Client: I have a 65-residue minibinder aimed at a fucose binding protein from Marinomonas.

The target sequence is: MLYNIPSLITPELLYAMRAMGHGDELLITDANFPATSHGQECIRLSGVNSSEALAAILTLLPIDTFVDNPFITMEVVDQPDITPPTVQHFAQIIKEETAFRSSPVGLERFEFYERAKKAFVIIQTSDIRPYANIIIKKGVINHAN

The starting design is: GRQERFRVVLKLLRELEEEAKKKNFKGVIETLEKIKDYLENNGDPEEVEEDMQIAIYIVFKTLNQ

The predicted pose of the binder on its target:
Amino acid sequence: MLYNIPSLITPELLYAMRAMGHGDELLITDANFPATSHGQECIRLSGVNSSEALAAILTLLPIDTFVDNPFITMEVVDQPDITPPTVQHFAQIIKEETAFRSSPVGLERFEFYERAKKAFVIIQTSDIRPYANIIIKKGVINHAN
Amino acid sequence: GRQERFRVVLKLLRELEEEAKKKNFKGVIETLEKIKDYLENNGDPEEVEEDMQIAIYIVFKTLNQ
């Protein structure tokens, strides 16, 4: 448990990831996201951006491979075909840290906020970049033999 | 359900951290006991040991700051 845990993974975040069930969603947000508006528990990670949080979380959180879209981001308003630099960076991290090879799926802004209400836990970072929010669906721990 | 258990345990973990920051070791022991009792009565038995390891980790990390 204690070895190889990235330093930004606080004990609260460890507990949150352990407490999530298969198919529960974790939301990583920027500093301005209204994280407490809908009654979800929020864990604040100070001093890191959403990309750093994503990379660390993906070293521990198994990803649901039974769905086509385990990674969800917000579309650029009125420009759904644009992939902002933050989402490009998320896609690269996902490729580096997981076996998943598709890009995150963008949702229109209102749809993203509606999906975010279903999150089991919100991890709020200090990120000030636009579109620095991502929803991740937990899978099962793979003990392949 | 799971959300209510998550909220309760997370609150207790935050209390545990505060007691550890204050070096109130009686409070640390008492809060650890509360967490264990809650998990044993409201959780999955297979998860209790792992969750208690996380609770002990928060105390260890806090005391070494």
């Amino acid at each position: 448990m204690l070895y190889n845990i990235p330093s930004l993974i606080t004990p609260e975040l460890l507990y949150a990831m352990r407490a999530m069930g298969h198919g529960d969603e974790l939301l990583i947000t920027d500093a301005n996201f209204p994280a407490t508006s809908h009654g979800q528990e929020c864990i604040r990670l100070s001093g890191v951006n959403s990309s750093e949080a994503l990379a660390a979380i993906l070293t521990l959180l198994p990803i649901d491979t039974f769905v086509d879209n385990p990674f969800i981001t917000m579309e650029v308003v009125d420009q759904p075909d644009i992939t902002p630099p933050t989402v490009q960076h998320f896609a690269q991290i996902i490729k580096e840290e997981t076996a998943f090879r598709s890009s995150p799926v963008g949702l229109e802004r209102f749809e993203f906020y509606e999906r975010a209400k279903k999150a089991f836990v919100i991890i709020q970072t200090s990120d000030i970049r636009p579109y620095a929010n991502i929803i991740i669906k937990k899978g099962v721990i793979n003990h392949a033999n | 359900g799971r959300q209510e258990r998550f909220r309760v345990v997370l609150k207790l973990l935050r209390e545990l951290e505060e007691e550890a920051k204050k070096k109130n070791f009686k409070g640390v022991i008492e809060t650890l006991e509360k967490i264990k009792d809650y998990l044993e009565n409201n959780g999955d038995p297979e998860e209790v040991e792992e969750d208690m390891q996380i609770a002990i980790y928060i105390v260890f990390k806090t005391l070494n700051q």

How does it sit?

Consultant: The binder's first and third helices flank a target helix carrying Pro11, Glu12, Tyr15 and Arg18. On the first, Phe6 lies against target Tyr15, Ala16, Glu41, Phe120 and Val121, while Arg2 and Arg14 pair with acidic groups. On the third, Ile54, Tyr57, Ile58 and Lys61 gather around target Pro11, and Glu47 and Asp51 pair with target Arg18. All structures and effects here come from comparing computed models, not from measurement.

Client: Is this binder improved by Tyr57 to Leu?

Consultant: It appears so: predicted binding improves. Tyr57 touches target Leu2, Pro11 and Leu14, whereas leucine keeps only Pro11. A compact hydrophobic side chain may fit more comfortably, though the contacts alone don't explain the gain. This becomes the best design so far.

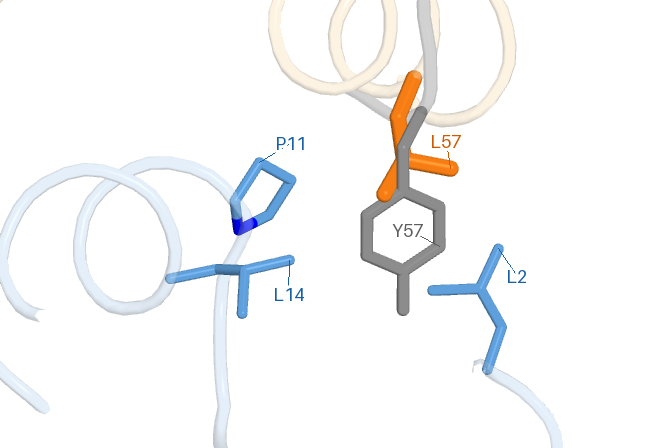
Tyr57 to Leu near target Leu2, Pro11 and Leu14, with the old side chain gray, the new one orange and target residues blue. Each close-up shows one of several predicted models, with close polar atoms joined by dashes; the text follows the consensus of the predictions, so the two can differ.

Client: If a mutant with Ile54 to Met and Ile58 to Phe were made, would it lose grip?

Consultant: Yes, its predicted grip loosens greatly. Met54 gives up target Pro11 and Tyr15, keeping Leu14 and reaching Arg18. Phe58 still meets Pro11, but binder Leu57 and Lys61 no longer do. The larger side chains may disrupt the fit around that proline. We keep both isoleucines.

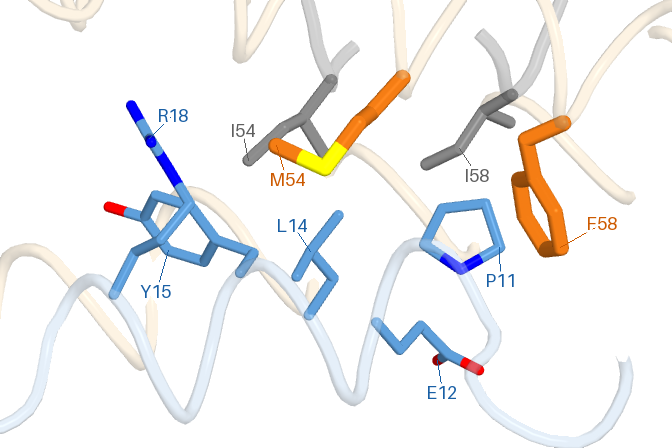
Ile54 to Met and Ile58 to Phe beside target Pro11, Leu14, Tyr15 and Arg18.

Client: If we swap in Leu13 to Lys, Glu47 to Asp and Glu50 to Asn, does the binder hold on any differently?

Consultant: Yes, it is predicted to lose hold badly, with no reliable placement on the target. Leu13 normally covers target Tyr15, and both glutamates lie against Arg18. Adding charge by the ring or shortening the reach to the arginine could each hurt. None is kept.

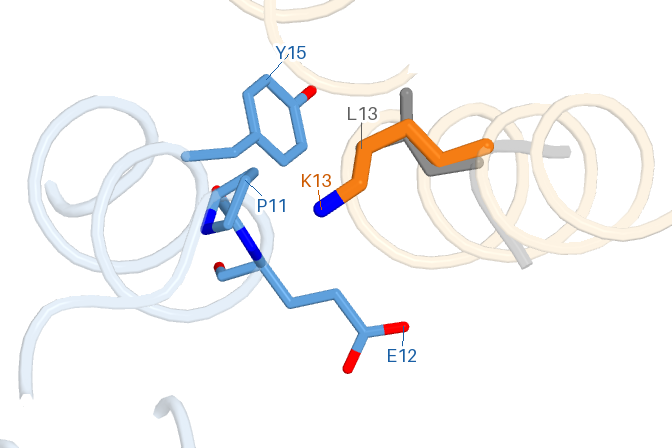
Leu13 to Lys near target Pro11, Glu12 and Tyr15.

Client: Would Gln3 to Arg be considered affinity-maturing?

Consultant: No, predicted affinity stays about flat. Glutamine touches target Phe120 and hydrogen-bonds to its backbone, while arginine bonds to the backbone of Lys118 and Ala119 instead. It looks like an even trade, so Gln3 stays.

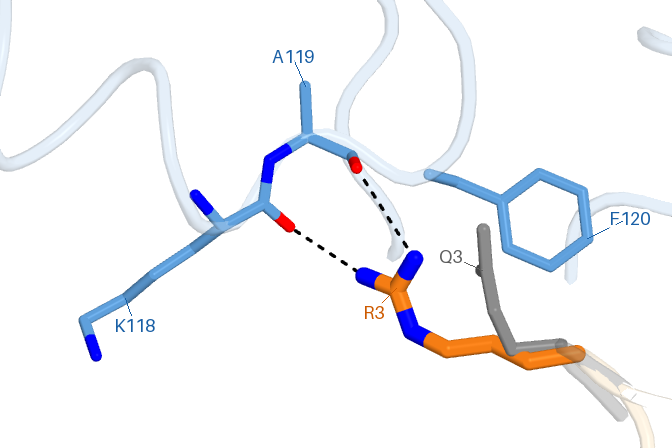
Gln3 to Arg beside target Lys118, Ala119 and Phe120.

Client: Does combining Gln3 to Arg, Ile58 to Gln and Lys61 to Arg gain or lose affinity?

Consultant: It gains predicted affinity. Positions 58 and 61 both keep touching target Pro11, and Arg61 adds hydrogen bonds to the backbone of Ile5, Pro6, Ser7 and Ile9. Arginine's broad, donor-rich tip suits a loop's exposed carbonyls. Since Arg3 alone changes little, the gain probably involves the other two, though I can't separate them. All three join the best design so far.

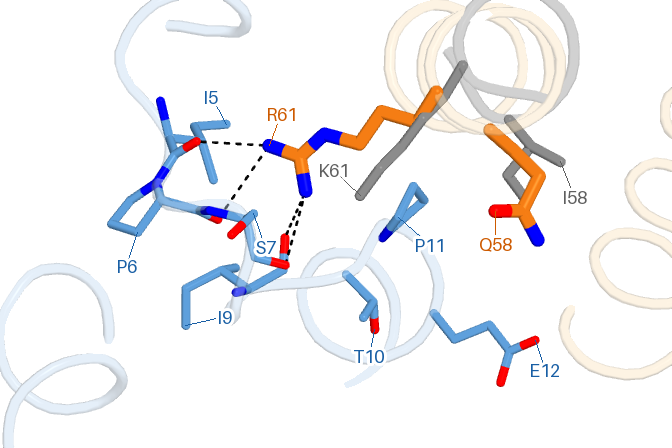
Lys61 to Arg and Ile58 to Gln along the target stretch from Ile5 to Glu12.

Client: Is the binder improved by Phe6 to His, Leu13 to Phe and Leu39 to Ala?

Consultant: It appears not; predicted binding worsens sharply, and the docking becomes uncertain. Phe6 fills a largely hydrophobic patch, which polar histidine may suit poorly. But Leu13 also rests on target Tyr15, and Leu39, which only grazes it from the middle helix, may support the fold. We discard all three.

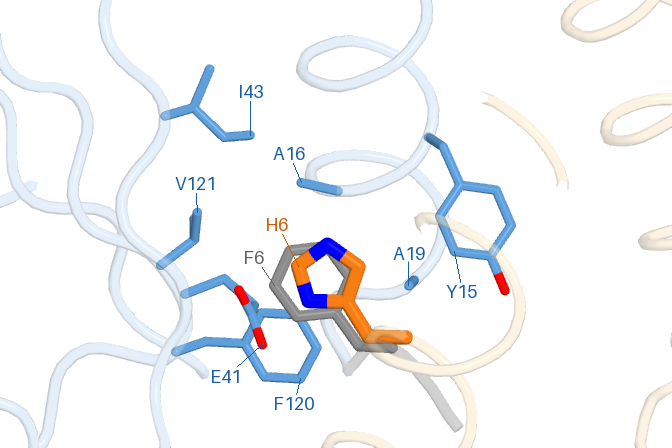
Phe6 to His among target Tyr15, Ala16, Ala19, Phe120 and Val121.

Client: Would a mutant with Arg2 to Leu and Phe6 to Leu lose grip?

Consultant: Yes, its modelled grip loosens. Position 2 trades its salt bridge with target Asp24 for contact with Phe120. Leu6 keeps the phenylalanine's partners except Ala19, so the lost charge pair is a plausible cause, though not an isolated one. We leave this pair behind.

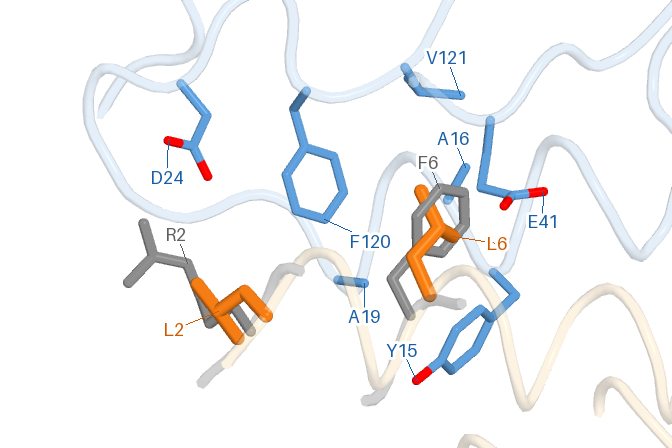
Phe6 to Leu and Arg2 to Leu near target Tyr15, Ala19, Asp24 and Phe120.

Client: With Arg14 to Asn and Asp51 to Asn, does it hold on differently?

Consultant: Yes, it is expected to hold less well. Arg14 pairs with target Glu12 and Glu41 and bonds to the Cys42 backbone, whereas short, neutral asparagine merely brushes Glu12. Asn51 replaces a salt bridge to target Arg18 with a hydrogen bond. Both helices lose charge pairing, which probably explains the drop. Neither mutation stays.

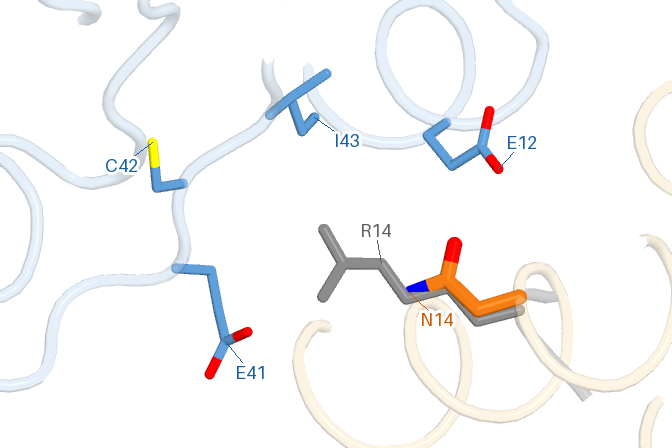
Arg14 to Asn near target Glu12, Glu41 and Cys42.

Client: Would Gln58 to Tyr count as affinity-maturing?

Consultant: No, it severely erodes predicted affinity. Tyrosine keeps target Pro11 and adds Glu12, while binder Arg2 loses touch with target Gly21. The ring may be too bulky here and shift the binder, so extra contact need not mean better fit. Gln58 remains.

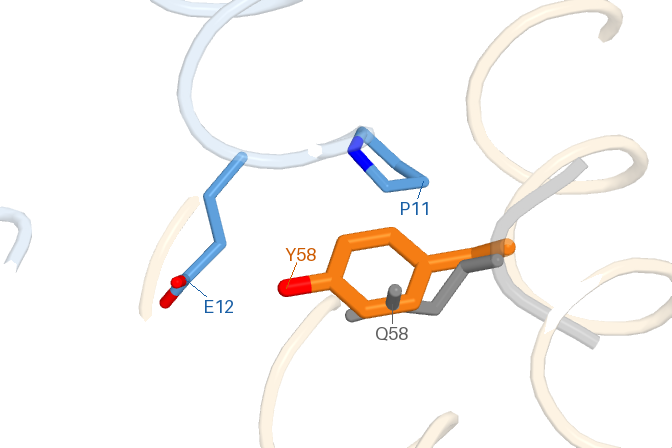
Gln58 to Tyr beside target Pro11 and Glu12.

Client: Does a mutant with Phe6 to Leu and Glu17 to Lys gain or lose affinity?

Consultant: It gains affinity in the prediction. Glu17 sits near target Glu12, negative beside negative, and lysine removes that repulsion without forming a lasting contact. Leu6 again covers most of its patch, and binder Leu10 reaches target Ile43. Since Leu6 also appears in a weaker mutant, charge relief is the likelier explanation, but it is unproven. This is now the best design so far.

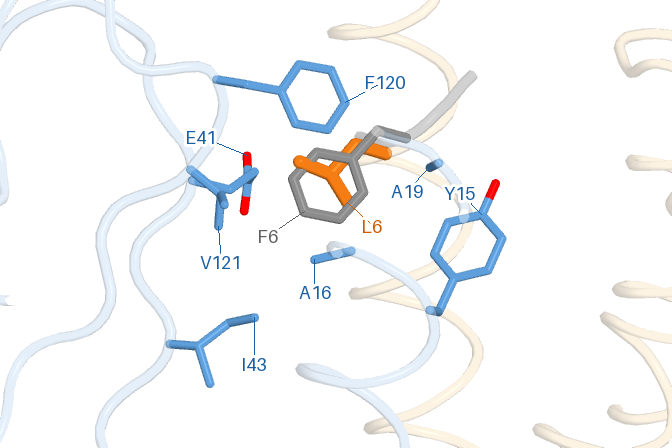
Phe6 to Leu among target Tyr15, Ala16, Glu41, Phe120 and Val121.

Client: Is the binder improved by Arg2 to Lys, Gln58 to His and Phe60 to Asp?

Consultant: It appears not; computed binding is far worse. Lys2 preserves the salt bridge to target Asp24, His58 still touches Pro11, and position 60 loses only a glancing contact with Met1. Those contacts don't explain the drop, although a ring at 58 is again suspect. We keep none.

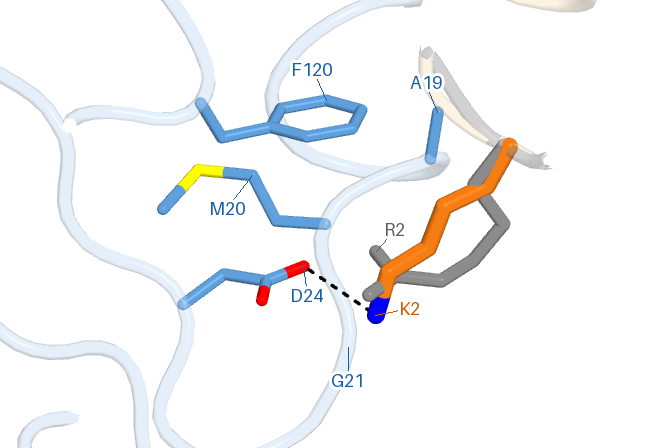
Arg2 to Lys near target Gly21, Asp24 and Phe120.

Client: Would a Gln58 to Lys mutant lose grip?

Consultant: Yes, its predicted grip loosens greatly, even though lysine keeps target Pro11 and adds a salt bridge to Glu12. Perhaps a charge is costly in this snug spot, but the contacts don't show why. We stay with glutamine.

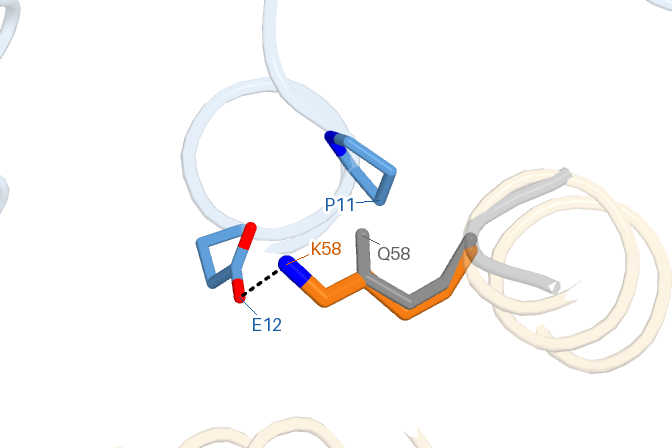
Gln58 to Lys beside target Pro11 and Glu12.

Client: If we swap in Val9 to Asn, Leu10 to Pro and Gln58 to Phe, does the hold change?

Consultant: Yes, the predicted hold is far weaker, and no trustworthy arrangement emerges. Val9 normally rests on target Tyr15, and Leu10 on Glu12, Glu41 and Ile43. Proline may break the first helix, asparagine removes hydrophobic surface, and position 58 again carries a ring. All are dropped.

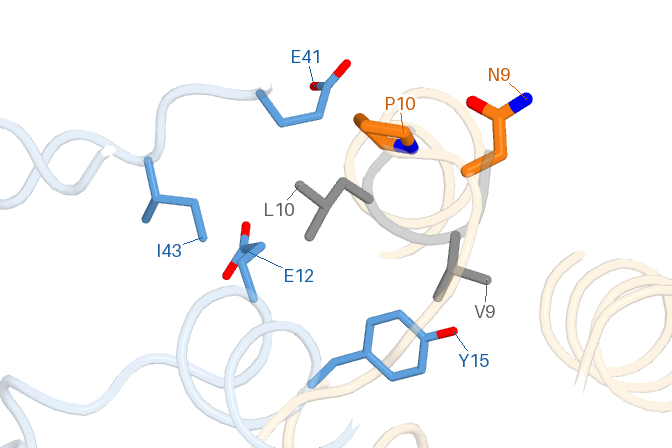
Leu10 to Pro and Val9 to Asn, overlaid on the earlier design's pose, near target Glu12, Tyr15, Glu41 and Ile43.

Client: Would Arg2 to Gly, Val9 to Tyr and Leu13 to Asp be affinity-maturing together?

Consultant: No, they erode predicted affinity. Glycine forfeits the salt bridge to target Asp24, and Asp13 puts negative charge beside Glu12, where leucine made contact. Tyr9 still meets target Tyr15. Binder Lys17 now pairs with Glu12, apparently without making up the loss. The design stays unchanged.

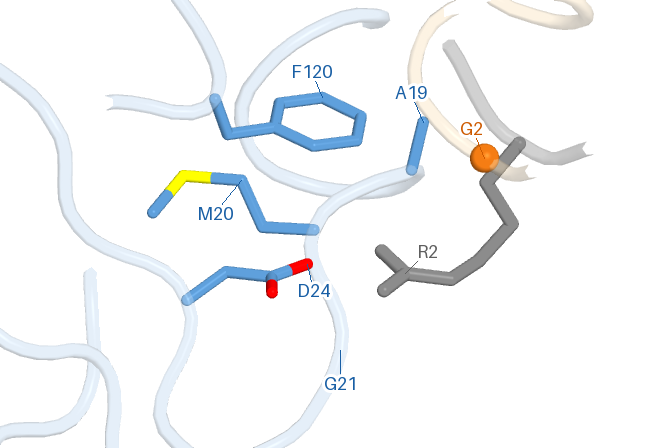
Arg2 to Gly near target Asp24 and Phe120.

Client: Does a mutant with Leu39 to Ile and Gln58 to Glu gain or lose affinity?

Consultant: It loses predicted affinity. Ile39 gives up a faint contact with target Tyr15. Glu58 touches Pro11 as glutamine does, but its charge may be unwelcome near target Glu12. Neither is carried forward.

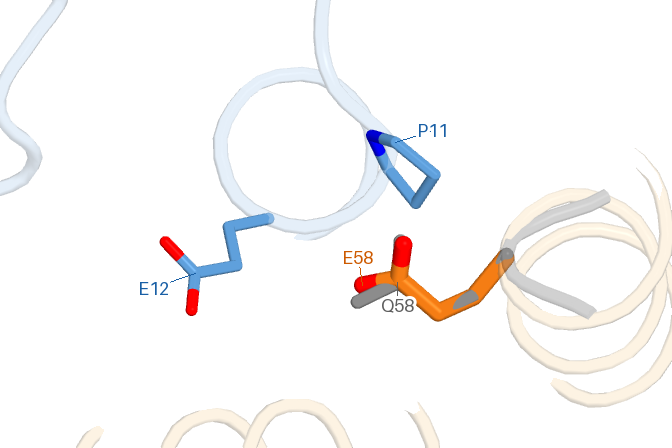
Gln58 to Glu beside target Pro11 and Glu12.

Client: Is the binder improved by Arg5 to Met and Leu10 to Lys?

Consultant: It appears not; predicted binding falls steeply, leaving no dependable bound position. Arg5 only skims target Tyr15, so I suspect Leu10 more. Despite the neighbouring glutamates, its place against target Ile43 may call for a hydrophobic side chain. We discard both.

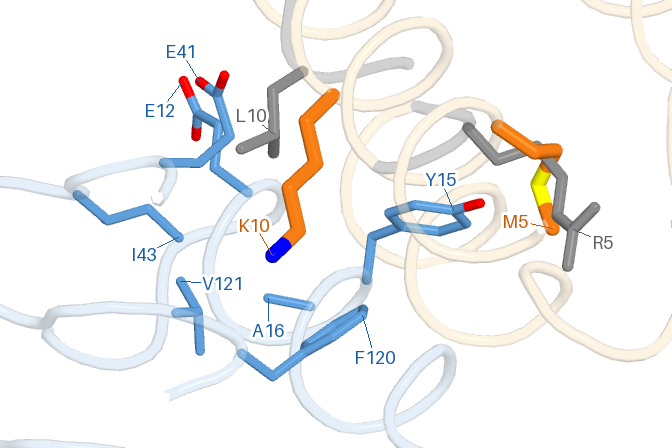
Leu10 to Lys and Arg5 to Met, overlaid on the earlier design's pose, near target Glu12, Tyr15, Glu41 and Ile43.

Client: Would a mutant with Arg2 to Lys, Leu39 to Phe and Asp51 to Asn lose grip?

Consultant: No, its predicted grip stays about the same. Lys2 keeps the salt bridge to target Asp24, Phe39 settles against Tyr15, and Asn51 hydrogen-bonds to Arg18 in place of a salt bridge. Gains and losses may cancel, but this suggests Lys2 and Asn51 are not the main culprits in the earlier mutants. We keep the existing design.

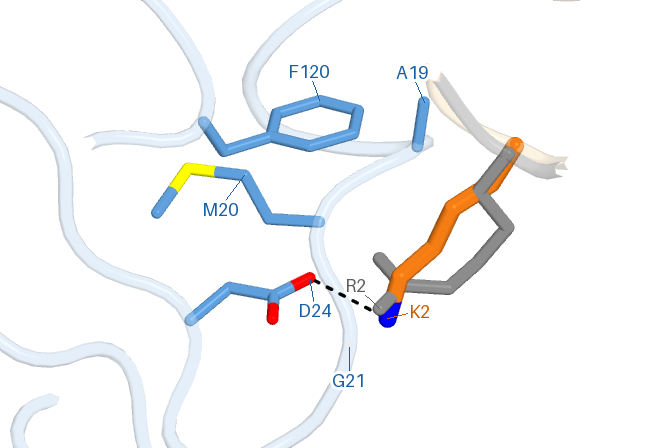
Arg2 to Lys near target Asp24 and Phe120.

Client: Which design comes out best overall?

Consultant: The one carrying Gln3 to Arg, Phe6 to Leu, Glu17 to Lys, Tyr57 to Leu, Ile58 to Gln and Lys61 to Arg. It is predicted to bind far better than the start, with a confidently modelled interface.

Its sequence is: GRRERLRVVLKLLRELKEEAKKKNFKGVIETLEKIKDYLENNGDPEEVEEDMQIAILQVFRTLNQ

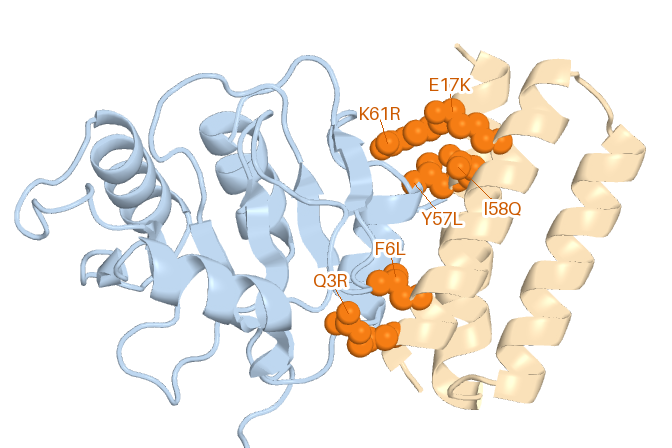
The final complex, with the target pale blue, the binder pale orange and side chains that differ from the start as orange spheres.

Client: So what does this target want from a binder?

Consultant: The predictions favor hydrophobic side chains at binder positions 6, 9 and 10, covering target Tyr15, Phe120, Val121 and Ile43, with Ile54 and Leu57 around Pro11. Around those they favor complementary charges: a positive residue at 2 for target Asp24, arginine at 14 for Glu41, and acids at 47 and 51 for Arg18, though 51 seems more forgiving. Arginine at 61 suits the target's loop backbone, and neutral glutamine suits 58. They disfavor rings or charges at 58, acids near target Glu12, and proline or lysine at 10. Most of this rests on combined mutations, with the clearest individual evidence at positions 57 and 58.